Mutating a nanobody against a PPC domain-containing DNA-binding protein

The target was a PPC domain-containing DNA-binding protein from Bacillales: MSAKRQSVYNRDQGVMWGTLAKGQDLMQGLLEECKYHGVETGMVTCIGSLEQAYYVYGTKDSDGQPAYSNPVTIQGVMEILQGTGFICRDQEGKLDLHFHGLVIDQDGQIRGGHFLKGKNIILVTLEYSILVGQGIDAVRAYRPELGFQTIQYRRK

The starting nanobody, numbered sequentially along its chain, was: QVQLQESGGGLVQAGGSLRLSCAASGRTDWIYAMGWFRQAPGKEREFVAAVRWDDGSTYYADSVKGRFTISRDNAKNTVFLQMNSLKPEDTAVYYCAGGYEISSPSVPKQYQYWGKGTQVTVSS

Here is the predicted structure of the unmutated complex.
Amino acid sequence: MSAKRQSVYNRDQGVMWGTLAKGQDLMQGLLEECKYHGVETGMVTCIGSLEQAYYVYGTKDSDGQPAYSNPVTIQGVMEILQGTGFICRDQEGKLDLHFHGLVIDQDGQIRGGHFLKGKNIILVTLEYSILVGQGIDAVRAYRPELGFQTIQYRRK
Amino acid sequence: QVQLQESGGGLVQAGGSLRLSCAASGRTDWIYAMGWFRQAPGKEREFVAAVRWDDGSTYYADSVKGRFTISRDNAKNTVFLQMNSLKPEDTAVYYCAGGYEISSPSVPKQYQYWGKGTQVTVSS
Repeated sequence: MSAKRQSVYNRDQGVMWGTLAKGQDLMQGLLEECKYHGVETGMVTCIGSLEQAYYVYGTKDSDGQPAYSNPVTIQGVMEILQGTGFICRDQEGKLDLHFHGLVIDQDGQIRGGHFLKGKNIILVTLEYSILVGQGIDAVRAYRPELGFQTIQYRRK
Repeated sequence: QVQLQESGGGLVQAGGSLRLSCAASGRTDWIYAMGWFRQAPGKEREFVAAVRWDDGSTYYADSVKGRFTISRDNAKNTVFLQMNSLKPEDTAVYYCAGGYEISSPSVPKQYQYWGKGTQVTVSS
């Protein structure tokens, strides 16, 4: 059963405002609000608190090439100092979110990186706005010539 | 810290069937999707099939659609590849792969964890 939805989409201005609640997953929660309001492309900015964060950060592989670390999990009390993400679709058409977060943990250490879905659990609230990419299509796909997943944009 | 172990390969006559298994161990909580790739001698590694953990979505290469089925047993962190109506061109080493973030399931570089492979040989 659902708690009362705390998101409002101003379609004329192209901006969605909202709050996610304790216990929700940050990334899945944002994607669910986008799905509810029919938002397929946008930019998220947010602050809030987490009891669990799950991310990777940049490092080098054995050949000295850019790579991600193994996943990092932090549990405890964290403030989200900055969260920024891009709402898009993957190559299979499923709604996706490319999100980076910066947190301060309960020991005062600043940590963060490229967040991974499913294990970023809100402690109190997550407050956000989404600048909606009206009339813009965004698809996240692997680009062999670049060696990375990138979002490609085009007008609808 | 993620180990993948394939099993079930072997020699089979054309038109026959095989079932491959891949068991994941270690930090299996890091896995978001698992899949199968194959590599024949002198050829590039190619995508066969994948399944995502979040919604169970499955993906298949065109060359195997209708003949192969990927499935999973989440309780055992195991995926299976049921291969029916096998053809000589299916002969290859089959690799199990897993990854923690995959937007393009058919791309090998999206997967961080790889098994050592199991040989499948289809005789005519």

All structures and binding outcomes here were predicted computationally, and none was measured experimentally.

1. The first variant combined p.Ser103Asp, p.Ser104Ala and p.Gln110Tyr in the nanobody's CDR3. Ser103 and Gln110 had hydrogen-bonded to target Gln149, and Ser104 to target Gln91 and the backbone of Tyr142. Predicted binding was far weaker than for the starting design, which remained the parent. The nanobody could not be placed reliably on the target. Disrupted hydrogen bonds were a plausible cause, but no single mutation could be blamed.

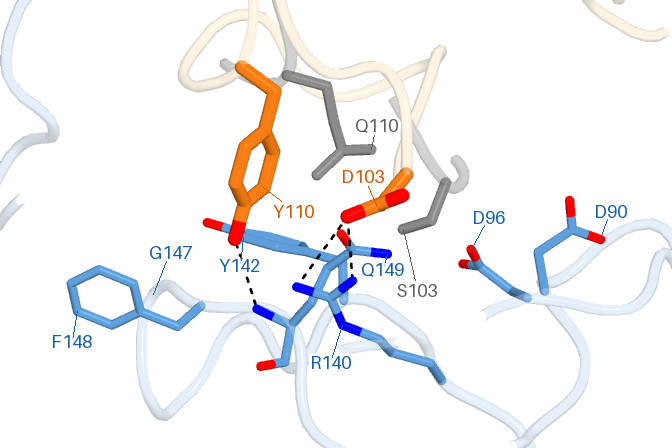
Mutations p.Ser103Asp and p.Gln110Tyr near target Arg140, Tyr142 and Gln149, with old side chains gray, new ones orange and target residues blue. Each close-up shows one of several predicted models, with close polar atoms joined by dashes; the description keeps to bonds found in a majority of the models.

2. Next came p.Arg52Lys and p.Asp54Thr in CDR2, with p.Tyr100Asn in CDR3. Arg52 had formed a salt bridge with target Asp90, while Asp54 only grazed target Lys94. Tyr100 had rested against target Val56, Pro71 and Leu116 and hydrogen-bonded to the backbone of Ser69. This variant was a much poorer predicted binder and was dropped. Its position on the target was uncertain. A small, polar asparagine would probably cover that hydrophobic patch poorly, although the CDR2 mutations may also have contributed.

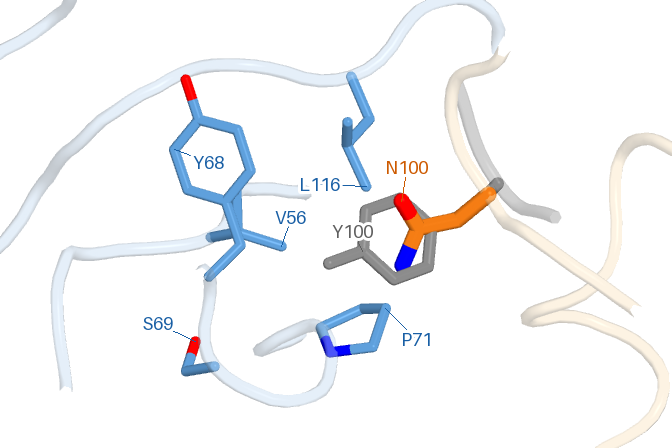
Mutation p.Tyr100Asn beside target Val56, Ser69, Pro71 and Leu116.

3. Each binding loop received a mutation: p.Trp30Ser in CDR1, p.Asp55Gly in CDR2 and p.Gln110Glu in CDR3. Trp30 had lain against target Asn70 and Pro71, Asp55 had paired with target Lys94, and Gln110 had hydrogen-bonded to target Gln149. Predicted affinity was far lower, so the parent stayed. No dependable arrangement of the complex emerged. Losing the broad tryptophan surface may have mattered, but its effect could not be separated from the others.

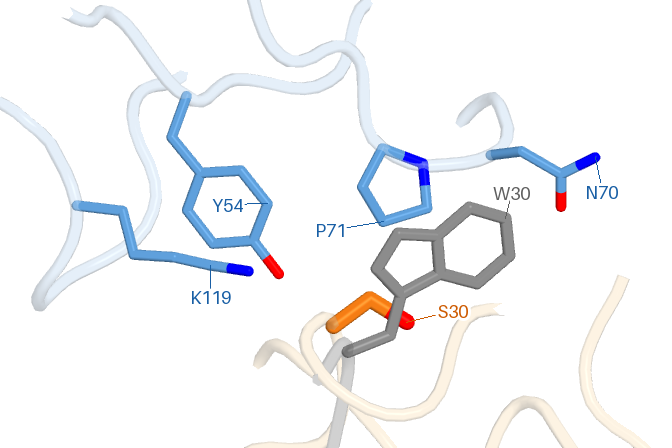
Mutation p.Trp30Ser near target Tyr54, Asn70, Pro71 and Lys119.

4. On its own, p.Asp55Tyr replaced the CDR2 aspartate that formed a salt bridge with target Lys94. The mutation was expected to hurt and was not kept. The tyrosine leaned against Lys94 without pairing with its charge. The lost bridge was not necessarily the cause, since a bulky ring might itself fit poorly in this polar corner.

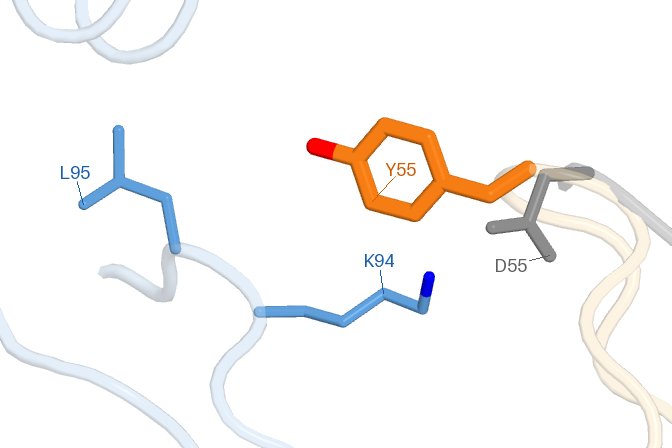
Mutation p.Asp55Tyr beside target Lys94 and Leu95.

5. In CDR3, p.Glu101Gln exchanged an acid for an amide of similar size. Glu101 had made a salt bridge with target Arg140, hydrogen-bonded to His114, and touched both His114 and Leu116. Predicted binding was weaker, and the parent was retained. The modelled complex was too uncertain to assign new contacts. Because glutamine preserves shape while removing charge, the result suggested that a negative charge near Arg140 mattered.

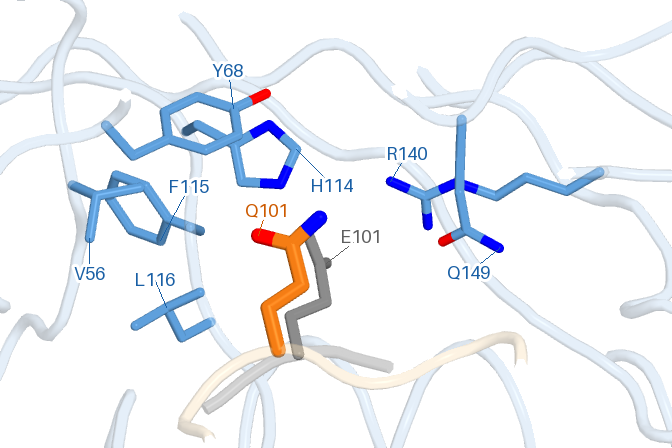
Mutation p.Glu101Gln among target His114, Leu116, Arg140 and Gln149.

6. At the same position, p.Glu101Asp shortened the side chain that reached target His114, Leu116 and Arg140 by one methylene group. This variant was a better predicted binder and became the parent. Asp101 kept the Arg140 salt bridge, the His114 hydrogen bond and the Leu116 contact, and added side-chain and backbone hydrogen bonds to target Gln149. Nearby, nanobody Ser103 gained contact with target Asp90 and hydrogen bonds to the backbones of Gln91 and Arg140. The shorter acid probably let the loop settle closer while preserving the charge pair.

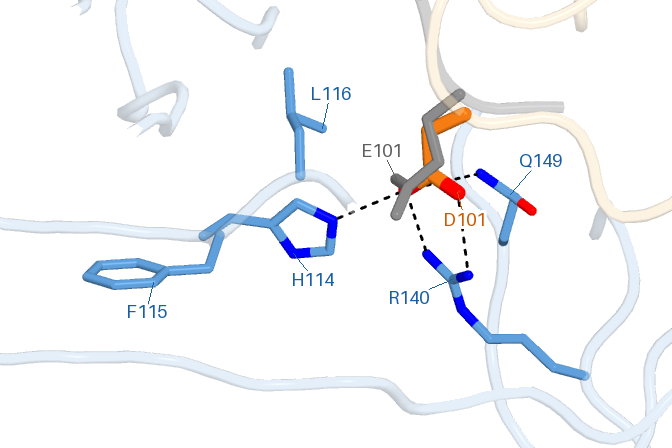
Mutation p.Glu101Asp with target His114, Leu116, Arg140 and Gln149.

7. Further along CDR3, p.Pro105Ile replaced a proline that sat against target Glu92. Predicted affinity was higher, and the mutation was carried forward alongside Asp101. Ile105 still touched Glu92 and now hydrogen-bonded to it through its backbone. Proline lacks a backbone amide hydrogen, so supplying that donor was a likely reason for the gain. Nanobody Ser103 also rearranged, giving up some contacts while making others with target Arg140 and Gln149, and nanobody Gln110 regained a hydrogen bond to Gln149.

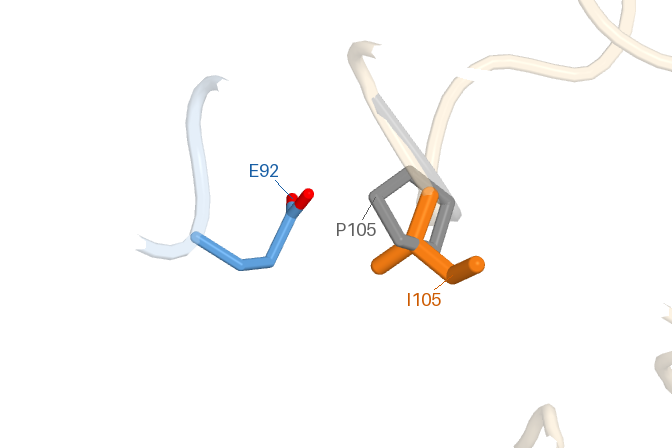
Mutation p.Pro105Ile next to target Glu92.

8. In CDR1, p.Asp29Glu lengthened an acid that formed a salt bridge with target Lys119 and whose backbone hydrogen-bonded to target Tyr54 and Lys119. Predicted binding was essentially unchanged, so Asp29 stayed. Glu29 kept the backbone bonds but lost the salt bridge, which suggested that this charge pair contributed little.

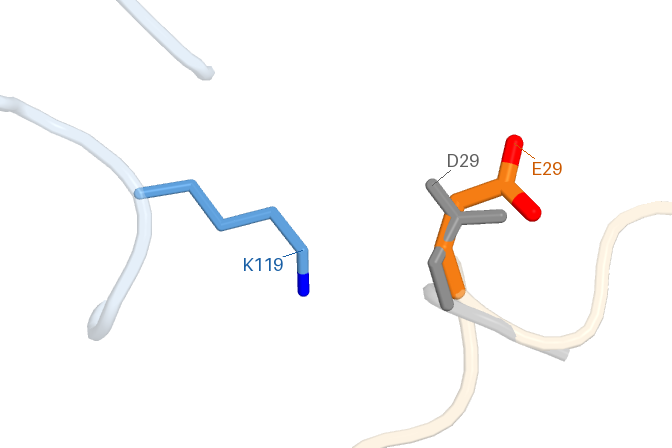
Mutation p.Asp29Glu beside target Lys119.

9. The mutation p.Ser57Asp put an acid at a CDR2 position that had no consistent contact with the target. It was expected neither to help nor to hurt, and the parent stood. Asp57 touched target Lys94 and formed a salt bridge with it, while nanobody Ser103 lost a hydrogen bond to target Arg140. Lys94 already had acidic partners in nanobody Asp54 and Asp55, so another may have been redundant.

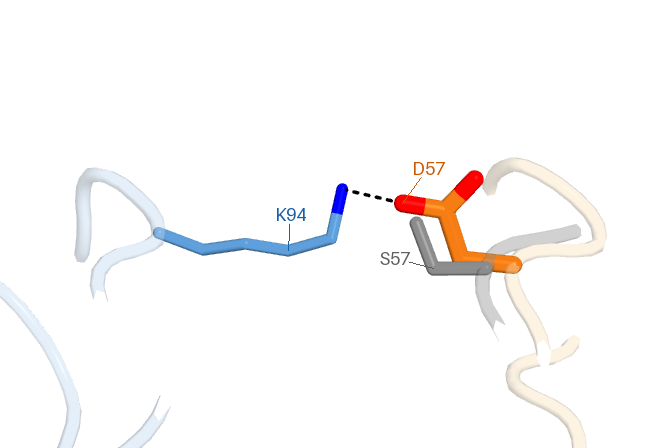
Mutation p.Ser57Asp near target Lys94.

10. This variant joined p.Tyr32Glu in CDR1 with p.Tyr100Phe and p.Ser104Lys in CDR3. Tyr32 had hydrogen-bonded to target Gln28 and rested on Lys117. Tyr100 had covered the target's Val56, Pro71 and Leu116 patch, and Ser104 had linked target Gln91 with the Tyr142 backbone. Predicted affinity was lower, and the variant was set aside. Glu32 only brushed target Leu116 and Lys117. Phe100 kept the patch and reached target Tyr68 but lost the bond to Ser69, while Lys104 touched Gln91 without either of serine's hydrogen bonds. New hydrogen bonds appeared elsewhere, but nanobody Arg52 and Asp54 lost their salt bridges. A long lysine at position 104 may have shifted the interface, though this variant did not isolate it.

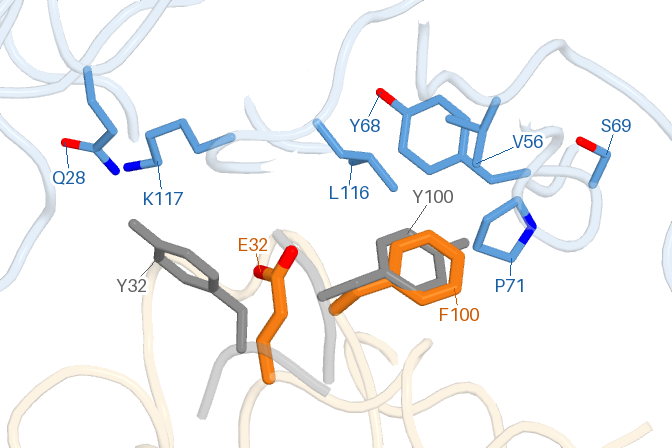
Mutations p.Tyr100Phe and p.Tyr32Glu among target Gln28, Val56, Tyr68, Pro71, Leu116 and Lys117.

11. Tested alone, p.Asp55Gly removed a CDR2 side chain that paired with target Lys94. Predicted affinity was about the same, and the parent kept its aspartate. Gly55 made no lasting contact with the target, so the salt bridge appeared dispensable. That pointed to bulk as the likelier problem with the earlier tyrosine, although the parent had changed in between.

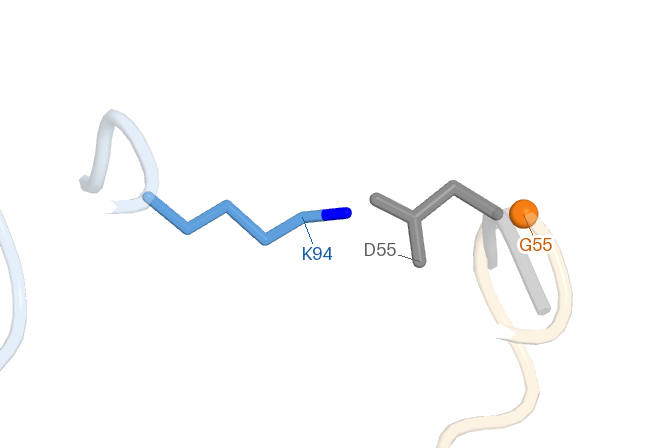
Mutation p.Asp55Gly next to target Lys94.

12. With p.Ser104Asn, a larger polar residue replaced the CDR3 serine that hydrogen-bonded to target Gln91 and the Tyr142 backbone. The result was a much poorer predicted binder, which was discarded. Asn104 touched Gln91 and still bonded to it, but the link to Tyr142 was gone, as was the bond from nanobody Ser103 to target Arg140. Nanobody Trp30 and Arg52 also lost some packing. The site seemed to need a small hydroxyl group at just the right distance from the target backbone.

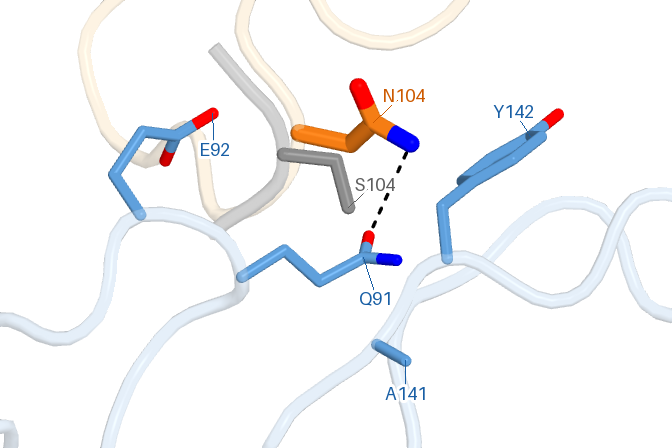
Mutation p.Ser104Asn among target Gln91, Glu92, Ala141 and Tyr142.

13. The mutation p.Ile105Leu moved the branch point of a CDR3 residue that touched target Glu92 and bonded to it through the backbone. Predicted binding held level, and Ile105 remained. Leucine made the same contacts, consistent with the backbone amide mattering more than the exact side-chain shape.

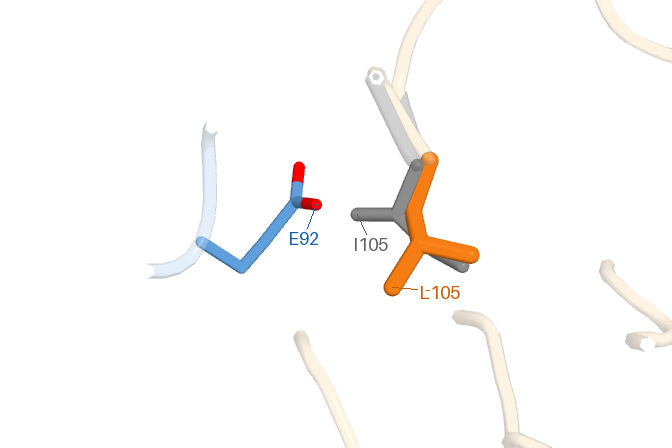
Mutation p.Ile105Leu beside target Glu92.

14. Back at position 104, p.Ser104Val put a branched, nonpolar side chain in place of the serine that bonded to target Gln91 and Tyr142. Predicted binding was far weaker, and the serine was kept. No trustworthy placement of the nanobody was obtained. Valine is bulkier than serine and has no hydroxyl, so crowding, lost hydrogen bonds or both could explain the result, much as with asparagine.

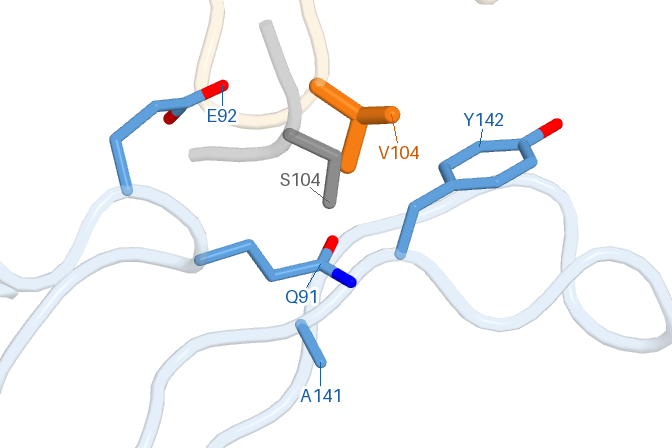
Mutation p.Ser104Val near target Gln91, Glu92, Ala141 and Tyr142.

15. In CDR1, p.Asp29Phe placed an aromatic ring where aspartate had paired with target Lys119 and made backbone hydrogen bonds to Tyr54 and Lys119. The variant was a comparable predicted binder and was not adopted. Phe29 made only glancing contact with Lys119. Neighbouring nanobody Trp30 left target Asn70 and Pro71, touched Lys119 and bonded to Tyr54 through its backbone. This rearrangement may have compensated for the lost contacts.

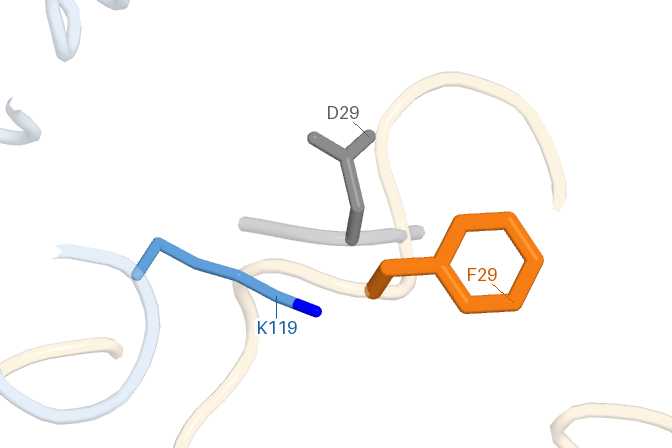
Mutation p.Asp29Phe next to target Lys119.

16. Another combination brought together p.Tyr32Glu, p.Ser57Asp and p.Tyr100Trp, one in each loop. Tyr32 had contacted target Gln28 and Lys117, and Ser57 had no regular partner. Tyr100 had covered target Val56, Pro71 and Leu116 while bonding to the Ser69 backbone. Together the mutations were expected to help, and all three entered the parent. Glu32 gave up the Gln28 hydrogen bond but formed a salt bridge with Lys117. Trp100 lost the Ser69 bond, kept the patch and extended to target Tyr68, while nanobody Asp101 gained packing against target His114. Asp57 made no persistent contact this time. The larger ring and the new charge pair were both plausible contributors, but neither was tested alone.

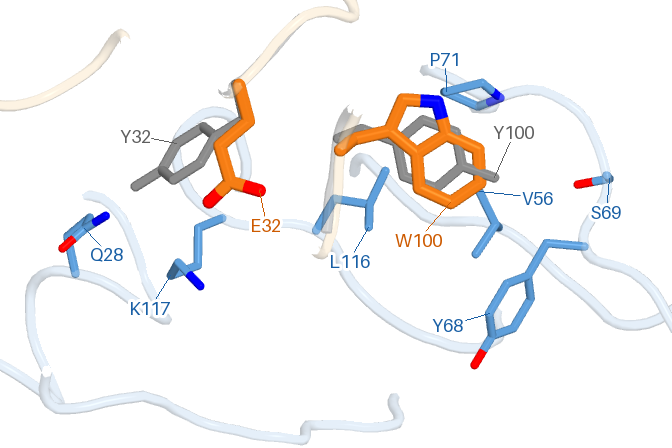
Mutations p.Tyr100Trp and p.Tyr32Glu with target Gln28, Val56, Tyr68, Pro71, Leu116 and Lys117.

17. The mutation p.Asp29Arg reversed the charge of the CDR1 residue that held target Lys119 through a salt bridge and a backbone hydrogen bond. Predicted affinity was lower than the new parent's, so the mutation was dropped. Arg29 kept only the backbone bond. Glutamate and phenylalanine had lost the same salt bridge with no clear penalty, making repulsion between arginine and Lys119 the likelier explanation.

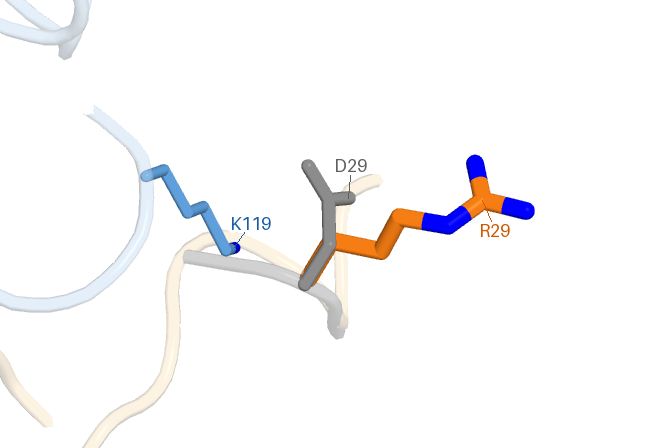
Mutation p.Asp29Arg near target Lys119.

The best design overall was variant 16, which carried p.Tyr32Glu, p.Ser57Asp, p.Tyr100Trp, p.Glu101Asp and p.Pro105Ile. It was a far better predicted binder than the starting nanobody, and its interface was modelled with confidence.

Its sequence was: QVQLQESGGGLVQAGGSLRLSCAASGRTDWIEAMGWFRQAPGKEREFVAAVRWDDGDTYYADSVKGRFTISRDNAKNTVFLQMNSLKPEDTAVYYCAGGWDISSISVPKQYQYWGKGTQVTVSS

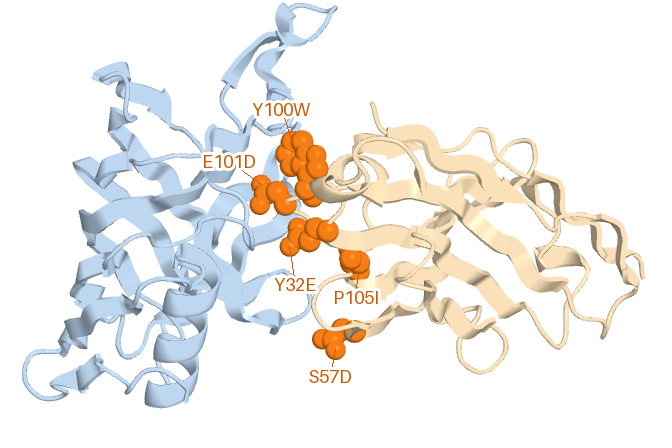
The whole final complex, with the target pale blue, the nanobody pale orange and side chains that differ from the start shown as orange spheres.

The predictions favored an interface carried mainly by CDR3. Nanobody position 101 preferred an acid, with aspartate ahead of glutamate, facing target Arg140, His114 and Gln149. Position 104 favored serine, whose small hydroxyl linked target Gln91 and the Tyr142 backbone. At position 105, isoleucine or leucine offered a backbone hydrogen bond to target Glu92. An aromatic residue at position 100 suited the target patch of Val56, Tyr68, Pro71 and Leu116, although tryptophan was favored only as part of a set with Asp57 and with Glu32, which paired with target Lys117.

Around this core, the favored design kept nanobody Trp30 against target Pro71 and nanobody Arg52 paired with target Asp90, though neither was mutated alone. Acids faced target Lys94 and Lys119, but the individual salt bridges from positions 29, 55 and 57 appeared optional. The predictions argued against enlarging Ser104, neutralizing position 101, keeping proline at 105, placing a bulky ring at 55 or putting a positive charge at 29.